# Fitting a nanobody to the helices of YxiS

The helical site considered here on YxiS, a protein from Bacillales, mixes acidic side chains with exposed hydrophobic ones. A binder has to cover the oily patches without stranding the neighbouring charges away from water. The structures and binding outcomes that follow are all computed, and none was measured.

The target, possibly one domain of YxiS: MDNKSVEELIIKKYQDGEKTMIRLFVEWCRNHQLDPHMVYHLAYPEQEKNSILIEILEEIDQQDPLKIPDHTLLEVLQYFGNDELAFVVVDLIEKKSRRS

The starting nanobody: QLQLQESGPGLVKPSETLSLTCTVSGGFIFGRFNVLGWIRQPPGKGLEWIGHIDHSGSTNYNPSLENRVTISVDTSKNQFSLKLSSVTAADTAVYYCAKGYRKRRDRDGVLWQYRGQGTLVTVSS

Backbone model:
Amino acid sequence: MDNKSVEELIIKKYQDGEKTMIRLFVEWCRNHQLDPHMVYHLAYPEQEKNSILIEILEEIDQQDPLKIPDHTLLEVLQYFGNDELAFVVVDLIEKKSRRS
Amino acid sequence: QLQLQESGPGLVKPSETLSLTCTVSGGFIFGRFNVLGWIRQPPGKGLEWIGHIDHSGSTNYNPSLENRVTISVDTSKNQFSLKLSSVTAADTAVYYCAKGYRKRRDRDGVLWQYRGQGTLVTVSS
Repeated sequence: MDNKSVEELIIKKYQDGEKTMIRLFVEWCRNHQLDPHMVYHLAYPEQEKNSILIEILEEIDQQDPLKIPDHTLLEVLQYFGNDELAFVVVDLIEKKSRRS
Repeated sequence: QLQLQESGPGLVKPSETLSLTCTVSGGFIFGRFNVLGWIRQPPGKGLEWIGHIDHSGSTNYNPSLENRVTISVDTSKNQFSLKLSSVTAADTAVYYCAKGYRKRRDRDGVLWQYRGQGTLVTVSS
């Protein structure tokens, strides 16, 4: 395996971790009847649409939703340094609890 | 599923220190968004906030108690604790540990999402 192949493998593993984090976020949004594009935009209003998010939404419609606990999503978002998205998720959890 | 369980002596003598531990299972207490706290309910009264501690070790205590309160964290055991010194009969209460999330607009603002079942501590001779 040459140096370029090793670098490509390392990049792929990092990208797979980010893809996994975005997948958990999308599943959590489905659990709560939230549009992932809208929630992501609340956190990052200056950014273009996230290409990984688009990819995951194209894949996920054909699967039963996974149940993602709030604490699991927040731990993963924190691990990947997505603090702005984590703050939005916390705000949404609070709004849901107030609607009883 | 994340659960909190209080433990410690149910009877404490006046002038001594009340000491409780909260053990968290099914999730972790470390992280930049986690806030850990203690509340109590004296007999026949409403809930009283005691204080909380964040990921950086920064504490926020009820001003009426702050001279007697210490909250600490042991991440290796996934536990946090309360010490309340110089207790009197007025400190008799059901004590609850709690875990929540830091909110954006208010660094001291917390969404409290998890609470233990509570443990009665009686201060008596």

Each round is compared with the parent sequence, the best design up to that point. Numbering runs sequentially along each chain rather than following an antibody scheme, and residues belong to the nanobody unless marked as the target's.

## CDR1 and CDR3 against the hydrophobic patch

The backbones of F28 and F33 hydrogen-bond to target E75 and Q78, respectively. F33 also rests against target D83, A86 and F87, while Y101 covers target L74 and V90. What does F28->E + F33->M + Y101->N do?

It is predicted to weaken binding greatly, leaving no reliable pose. Losing aromatic surface and adding an acid near target E75 could both contribute.

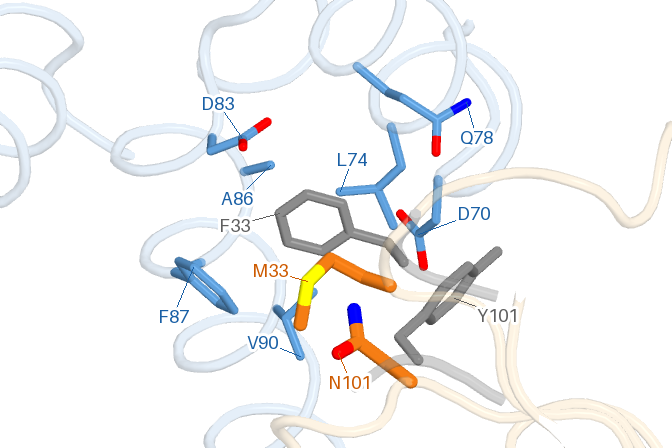
F33->M and Y101->N are laid onto the parent's pose near target L74, F87 and V90, with old side chains gray, new ones orange and target residues blue. In every panel, a dashed line is a polar contact in that particular model; only those that persist from model to model count as bonds in the text.

K103 in CDR3 forms a salt bridge with target E94, whereas S56 in CDR2 has no lasting partner. How does F33->L + S56->R + K103->L fare?

It is a better predicted binder and becomes the parent sequence. L33 keeps the phenylalanine's contacts and also nestles against target Q78, L103 leans on target E94, and R56 stays free. Leucine may fit position 33 well, but this round cannot apportion credit.

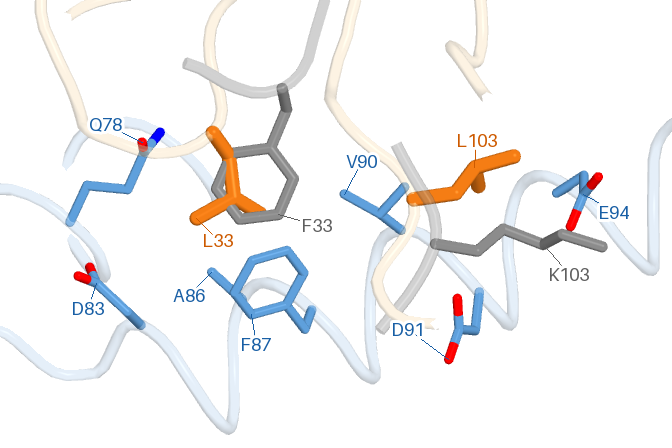
F33->L and K103->L are shown with target Q78, F87 and E94.

Does Y101->W, a larger ring over target L74 and V90, make a difference?

Predicted binding is about the same, so tyrosine stays. Tryptophan also reaches target E75 and Q78, but the pose shifts, separating L2 from target H71 and F28 from target E75. Gains and losses may cancel in this parent.

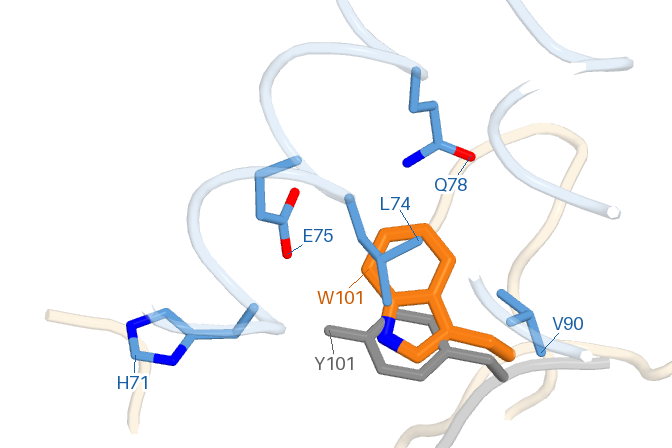
Y101->W is shown with target L74, E75, Q78 and V90.

R104 lies against target F87 and holds target E84 by both side chain and backbone. What follows from R104->F?

The variant is a much poorer predicted binder, with no dependable placement. Phenylalanine cannot form a salt bridge, and this parent's loop may be unable to compensate.

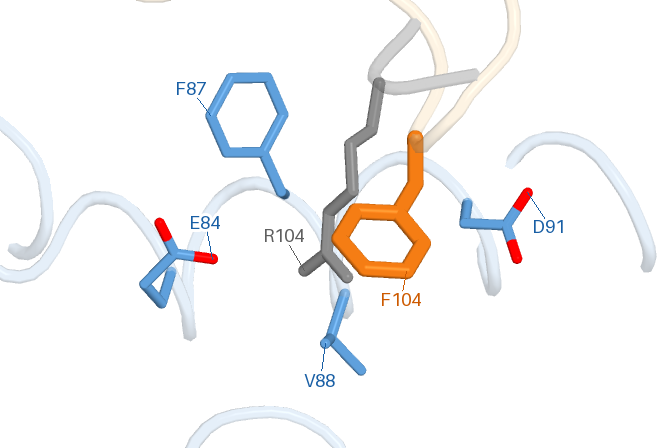
R104->F is shown beside target E84 and F87.

## Around target D70, H71 and Q78

N34 in CDR1 only grazes target Q78. What happens with N34->Y?

Predicted binding holds level, and the substitution is not kept. The tyrosine finds no stable partner. Elsewhere F30 meets target Q78 and R32 loses its packing against target D83, apparently an even exchange.

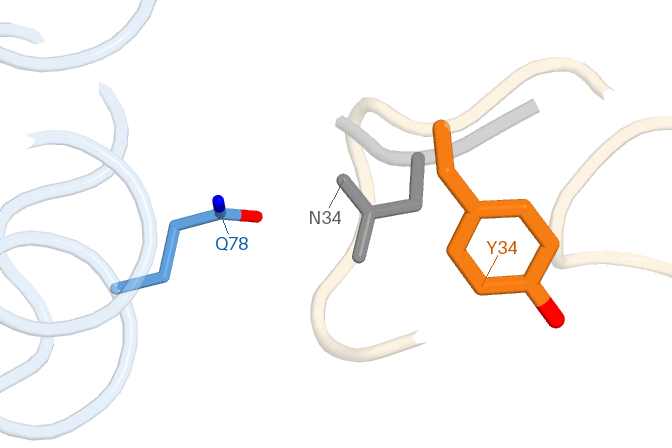
N34->Y is shown near target Q78.

Q113 in CDR3 hydrogen-bonds to target D70. How does the site respond to Q113->D?

This is a poorer predicted binder. The bond disappears, D113 merely brushes target H71, and L2 loses its contact with that histidine. A shorter, negative side chain is probably ill suited to facing another aspartate.

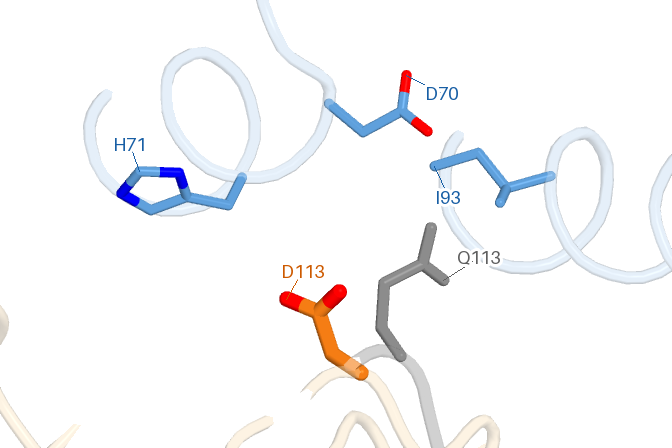
Q113->D is shown with target D70 and H71.

Y101 covers target L74 and V90, L103 touches target E94, and Q113 bonds to target D70. What comes of Y101->T + L103->R + Q113->Y?

Together they are predicted to weaken binding sharply, and no credible pose emerges. Reduced hydrophobic cover at position 101 is one plausible cause, though the effects cannot be separated.

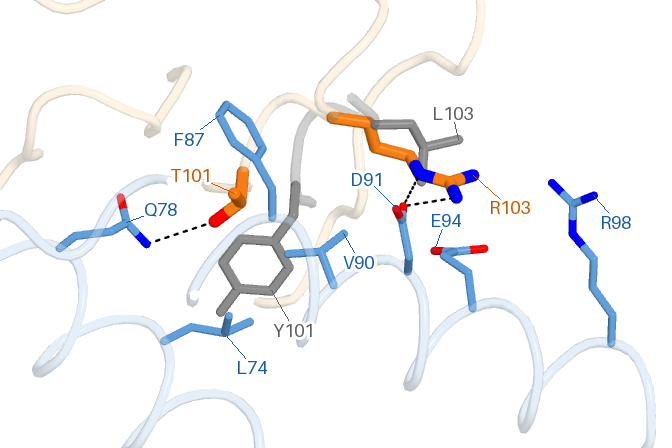
Y101->T and L103->R are shown with target L74, V90 and E94.

F30 has no persistent contact, N34 skims target Q78, and R102 lies along target F87. Where does F30->D + N34->H + R102->M lead?

It yields a far poorer predicted binder whose placement is uncertain. Adding an acid while removing a base may reduce attraction to this acidic surface.

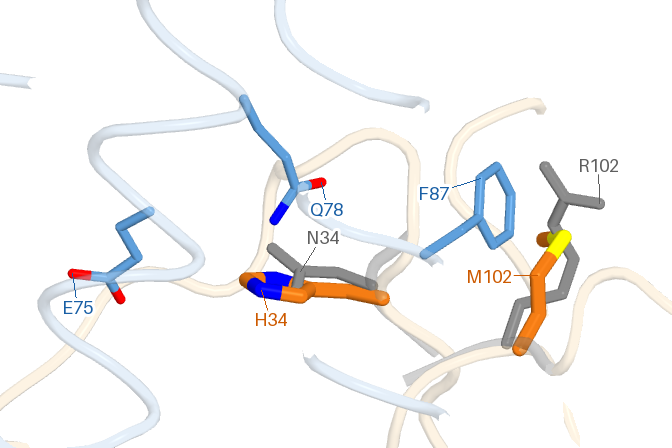
N34->H and R102->M are shown with target E75, Q78 and F87.

Y114 sits against target H71 and hydrogen-bonds to its backbone. Does Y114->H matter?

Predicted binding hardly moves, and the parent stands. Histidine keeps the packing without the bond, and Q113 releases target D70. A new salt bridge from K99 to target E75 may offset those losses.

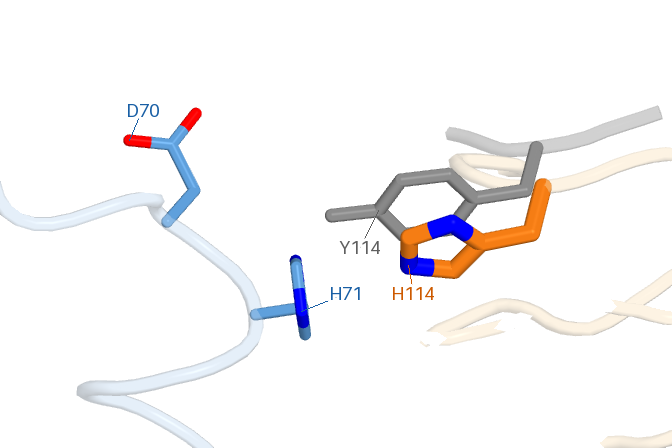
Y114->H is shown beside target D70 and H71.

L33 sits among target Q78, D83, A86 and F87. L111 covers target V90, I93 and E94, and Q113 bonds to target D70. What about L33->F + L111->R + Q113->D?

The combination is a much poorer predicted binder, without a trustworthy pose. Q113->D is already unfavorable alone, and extra bulk at 33 or a charge against the hydrophobic partners of 111 may add to the cost.

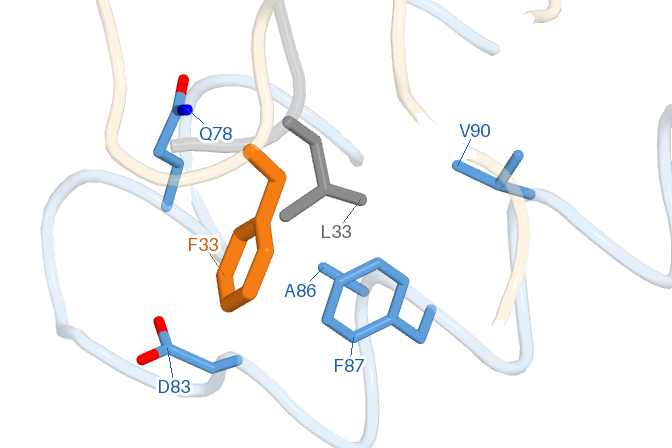
L33->F is shown among target Q78, D83, A86 and F87.

In this parent, G26 of CDR1 makes only glancing contact with target H71. What does G26->T change?

Predicted binding is essentially unchanged, so glycine remains. Threonine makes no sustained contact, and F28 loses its backbone bond to target E75 as K99 pairs with that acid. Position 26 seems peripheral here.

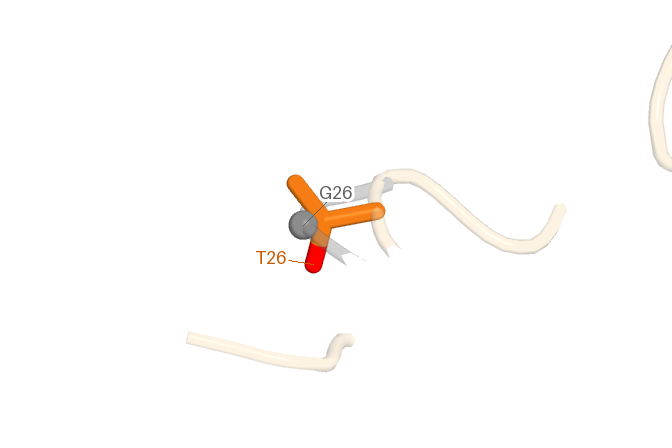
G26->T is shown with no target residue close enough to draw.

## Along target E84, F87 and E94

L103 rests against target E94. How does L103->K, a return to the starting residue, compare?

It is predicted to strengthen binding and is carried forward into the parent sequence. Lysine restores the salt bridge with target E94, which apparently outweighs the nearby positive charge of target R98. The second round's gain therefore probably comes from its other substitutions.

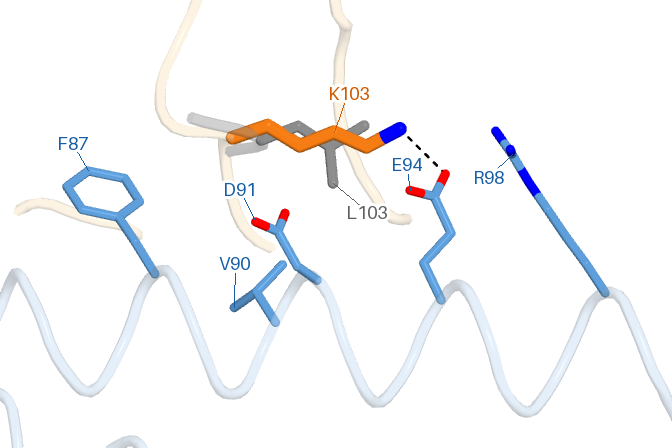
L103->K is shown with target E94 and R98.

L33 still contacts target Q78, D83, A86 and F87. What does L33->F do on its own?

The result is a far poorer predicted binder. Phenylalanine touches the same residues, while R32 trades packing against target D83 for a bond to the backbone of target Q78. These contacts do not explain so large a drop, although leucine may simply fit the space better.

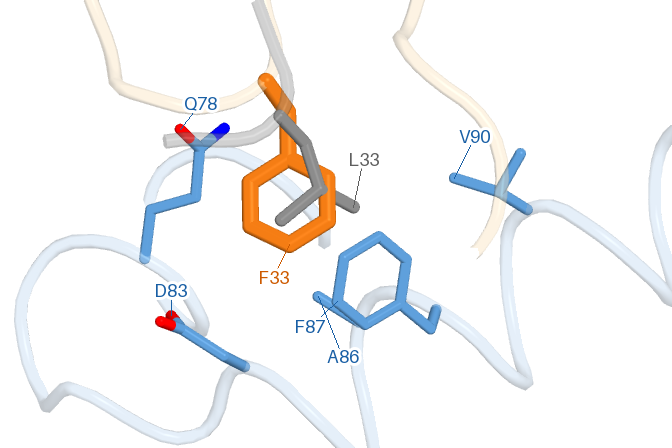
L33->F is shown with target Q78, D83, A86 and F87.

R104 pairs with target E84 and lies against target F87. With K103 now next door, how does R104->F turn out?

This time predicted binding is about equal, and arginine is retained. F104 scarcely reaches target F87 and R102 leaves it, but R105 takes over both the salt bridge and the packing. The parents in the two tests differ only at 103, so lysine there may help the loop absorb the loss.

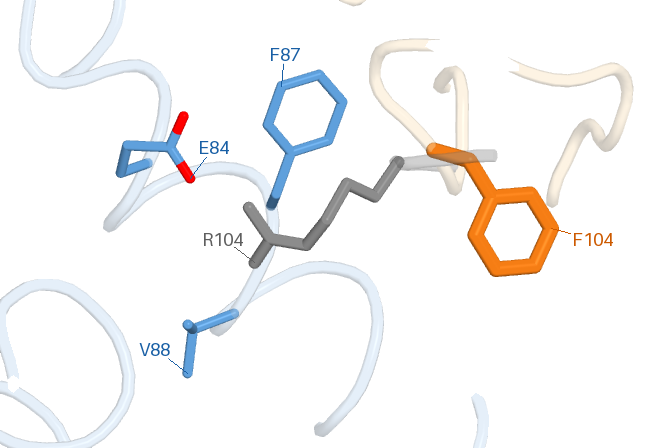
R104->F is shown near target E84, F87 and V88.

K103 pairs with target E94, close to target R98. What is the effect of K103->I?

It is predicted to weaken binding. Isoleucine touches the glutamate but cannot match its charge, and R105 moves in to form the salt bridge, seemingly an inadequate replacement. As with leucine, a hydrophobic side chain appears to offer less here than lysine.

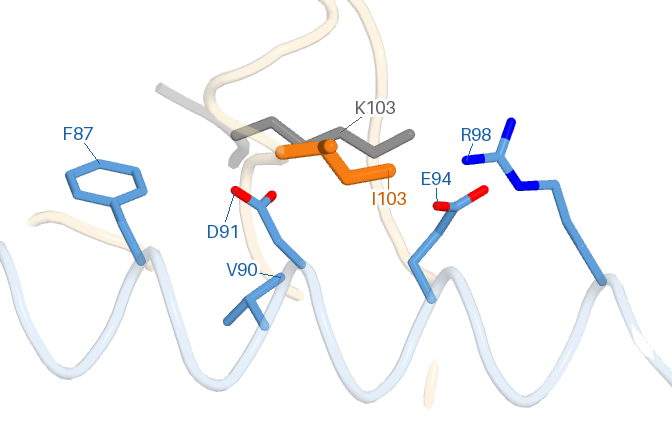
K103->I is shown with target E94 and R98.

The backbone of G26 now hydrogen-bonds to target H71, which Y114 also touches, while R104 engages target E84 and F87. How does G26->S + R104->I + Y114->N perform?

It is a much poorer predicted binder. I104 and N114 retain their packing, but the salt bridge and the bond from position 26 vanish. Y101 also loses target V90, and L111 loses target E94, suggesting a broad loosening that cannot be assigned to one substitution.

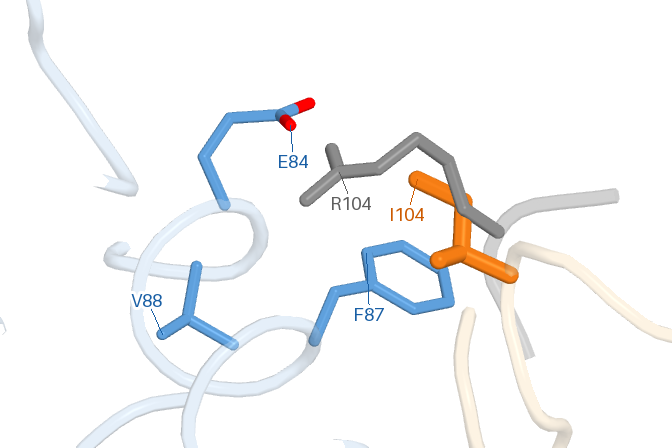
R104->I is shown beside target E84 and F87.

## Between target H71, L74 and V90

Y101 spans target L74 and V90. What does Y101->W do in the parent that carries K103?

It gives a better predicted binder, which becomes the parent sequence. Tryptophan keeps both partners and extends to target H71, without the earlier shift in pose. The larger ring seems to help when the surrounding contacts survive.

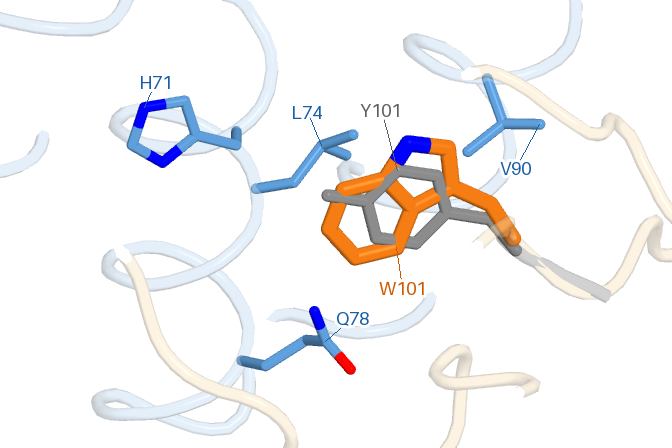
Y101->W is shown with target H71, L74 and V90.

W101 now touches target H71, L74 and V90. What happens with the smaller, branched side chain of W101->I?

It is predicted to weaken binding greatly, so tryptophan stays. Isoleucine holds target L74 and V90 but misses target H71. The pose shifts, detaching L2 from that histidine and F28 from target E75. Hydrophobicity alone appears insufficient without a broad ring.

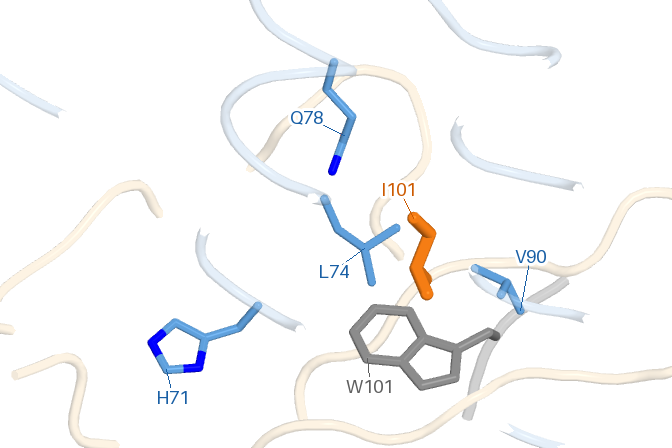
W101->I is shown with target H71, L74 and V90.

## What YxiS asks of a binder

The best design overall carries F33->L + S56->R + Y101->W and is a far better predicted binder than the start, with a confidently modelled interface. S56->R is never tested alone and makes no lasting contact, so its contribution is unknown.

Its sequence: QLQLQESGPGLVKPSETLSLTCTVSGGFIFGRLNVLGWIRQPPGKGLEWIGHIDHRGSTNYNPSLENRVTISVDTSKNQFSLKLSSVTAADTAVYYCAKGWRKRRDRDGVLWQYRGQGTLVTVSS

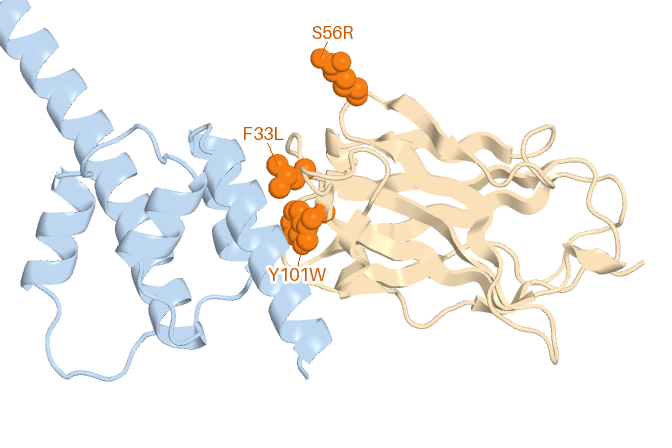
The final complex shows the target in pale blue and the nanobody in pale orange, with side chains that differ from the start as orange spheres.

The predictions favor a hydrophobic centre with carefully matched shapes. Leucine is preferred over phenylalanine at 33, against target Q78, A86 and F87. Position 101 calls for an aromatic ring over target L74 and V90, ideally tryptophan when K103 is present. L111 extends this cover to target I93, while L2 and Y114 meet target H71.

Around that centre, the predictions favor partners for the acids: lysine at 103 for target E94, glutamine at 113 for target D70, and an arginine for target E84, normally R104. R32 also pairs with target D83, though it is never varied. The changes to avoid are an acid at 113, a small side chain at 101, a hydrophobic one at 103, and loss of the positive charges at 103 and 104 together. Because neighbours in CDR3 influence one another, a substitution is best judged in the sequence that will carry it.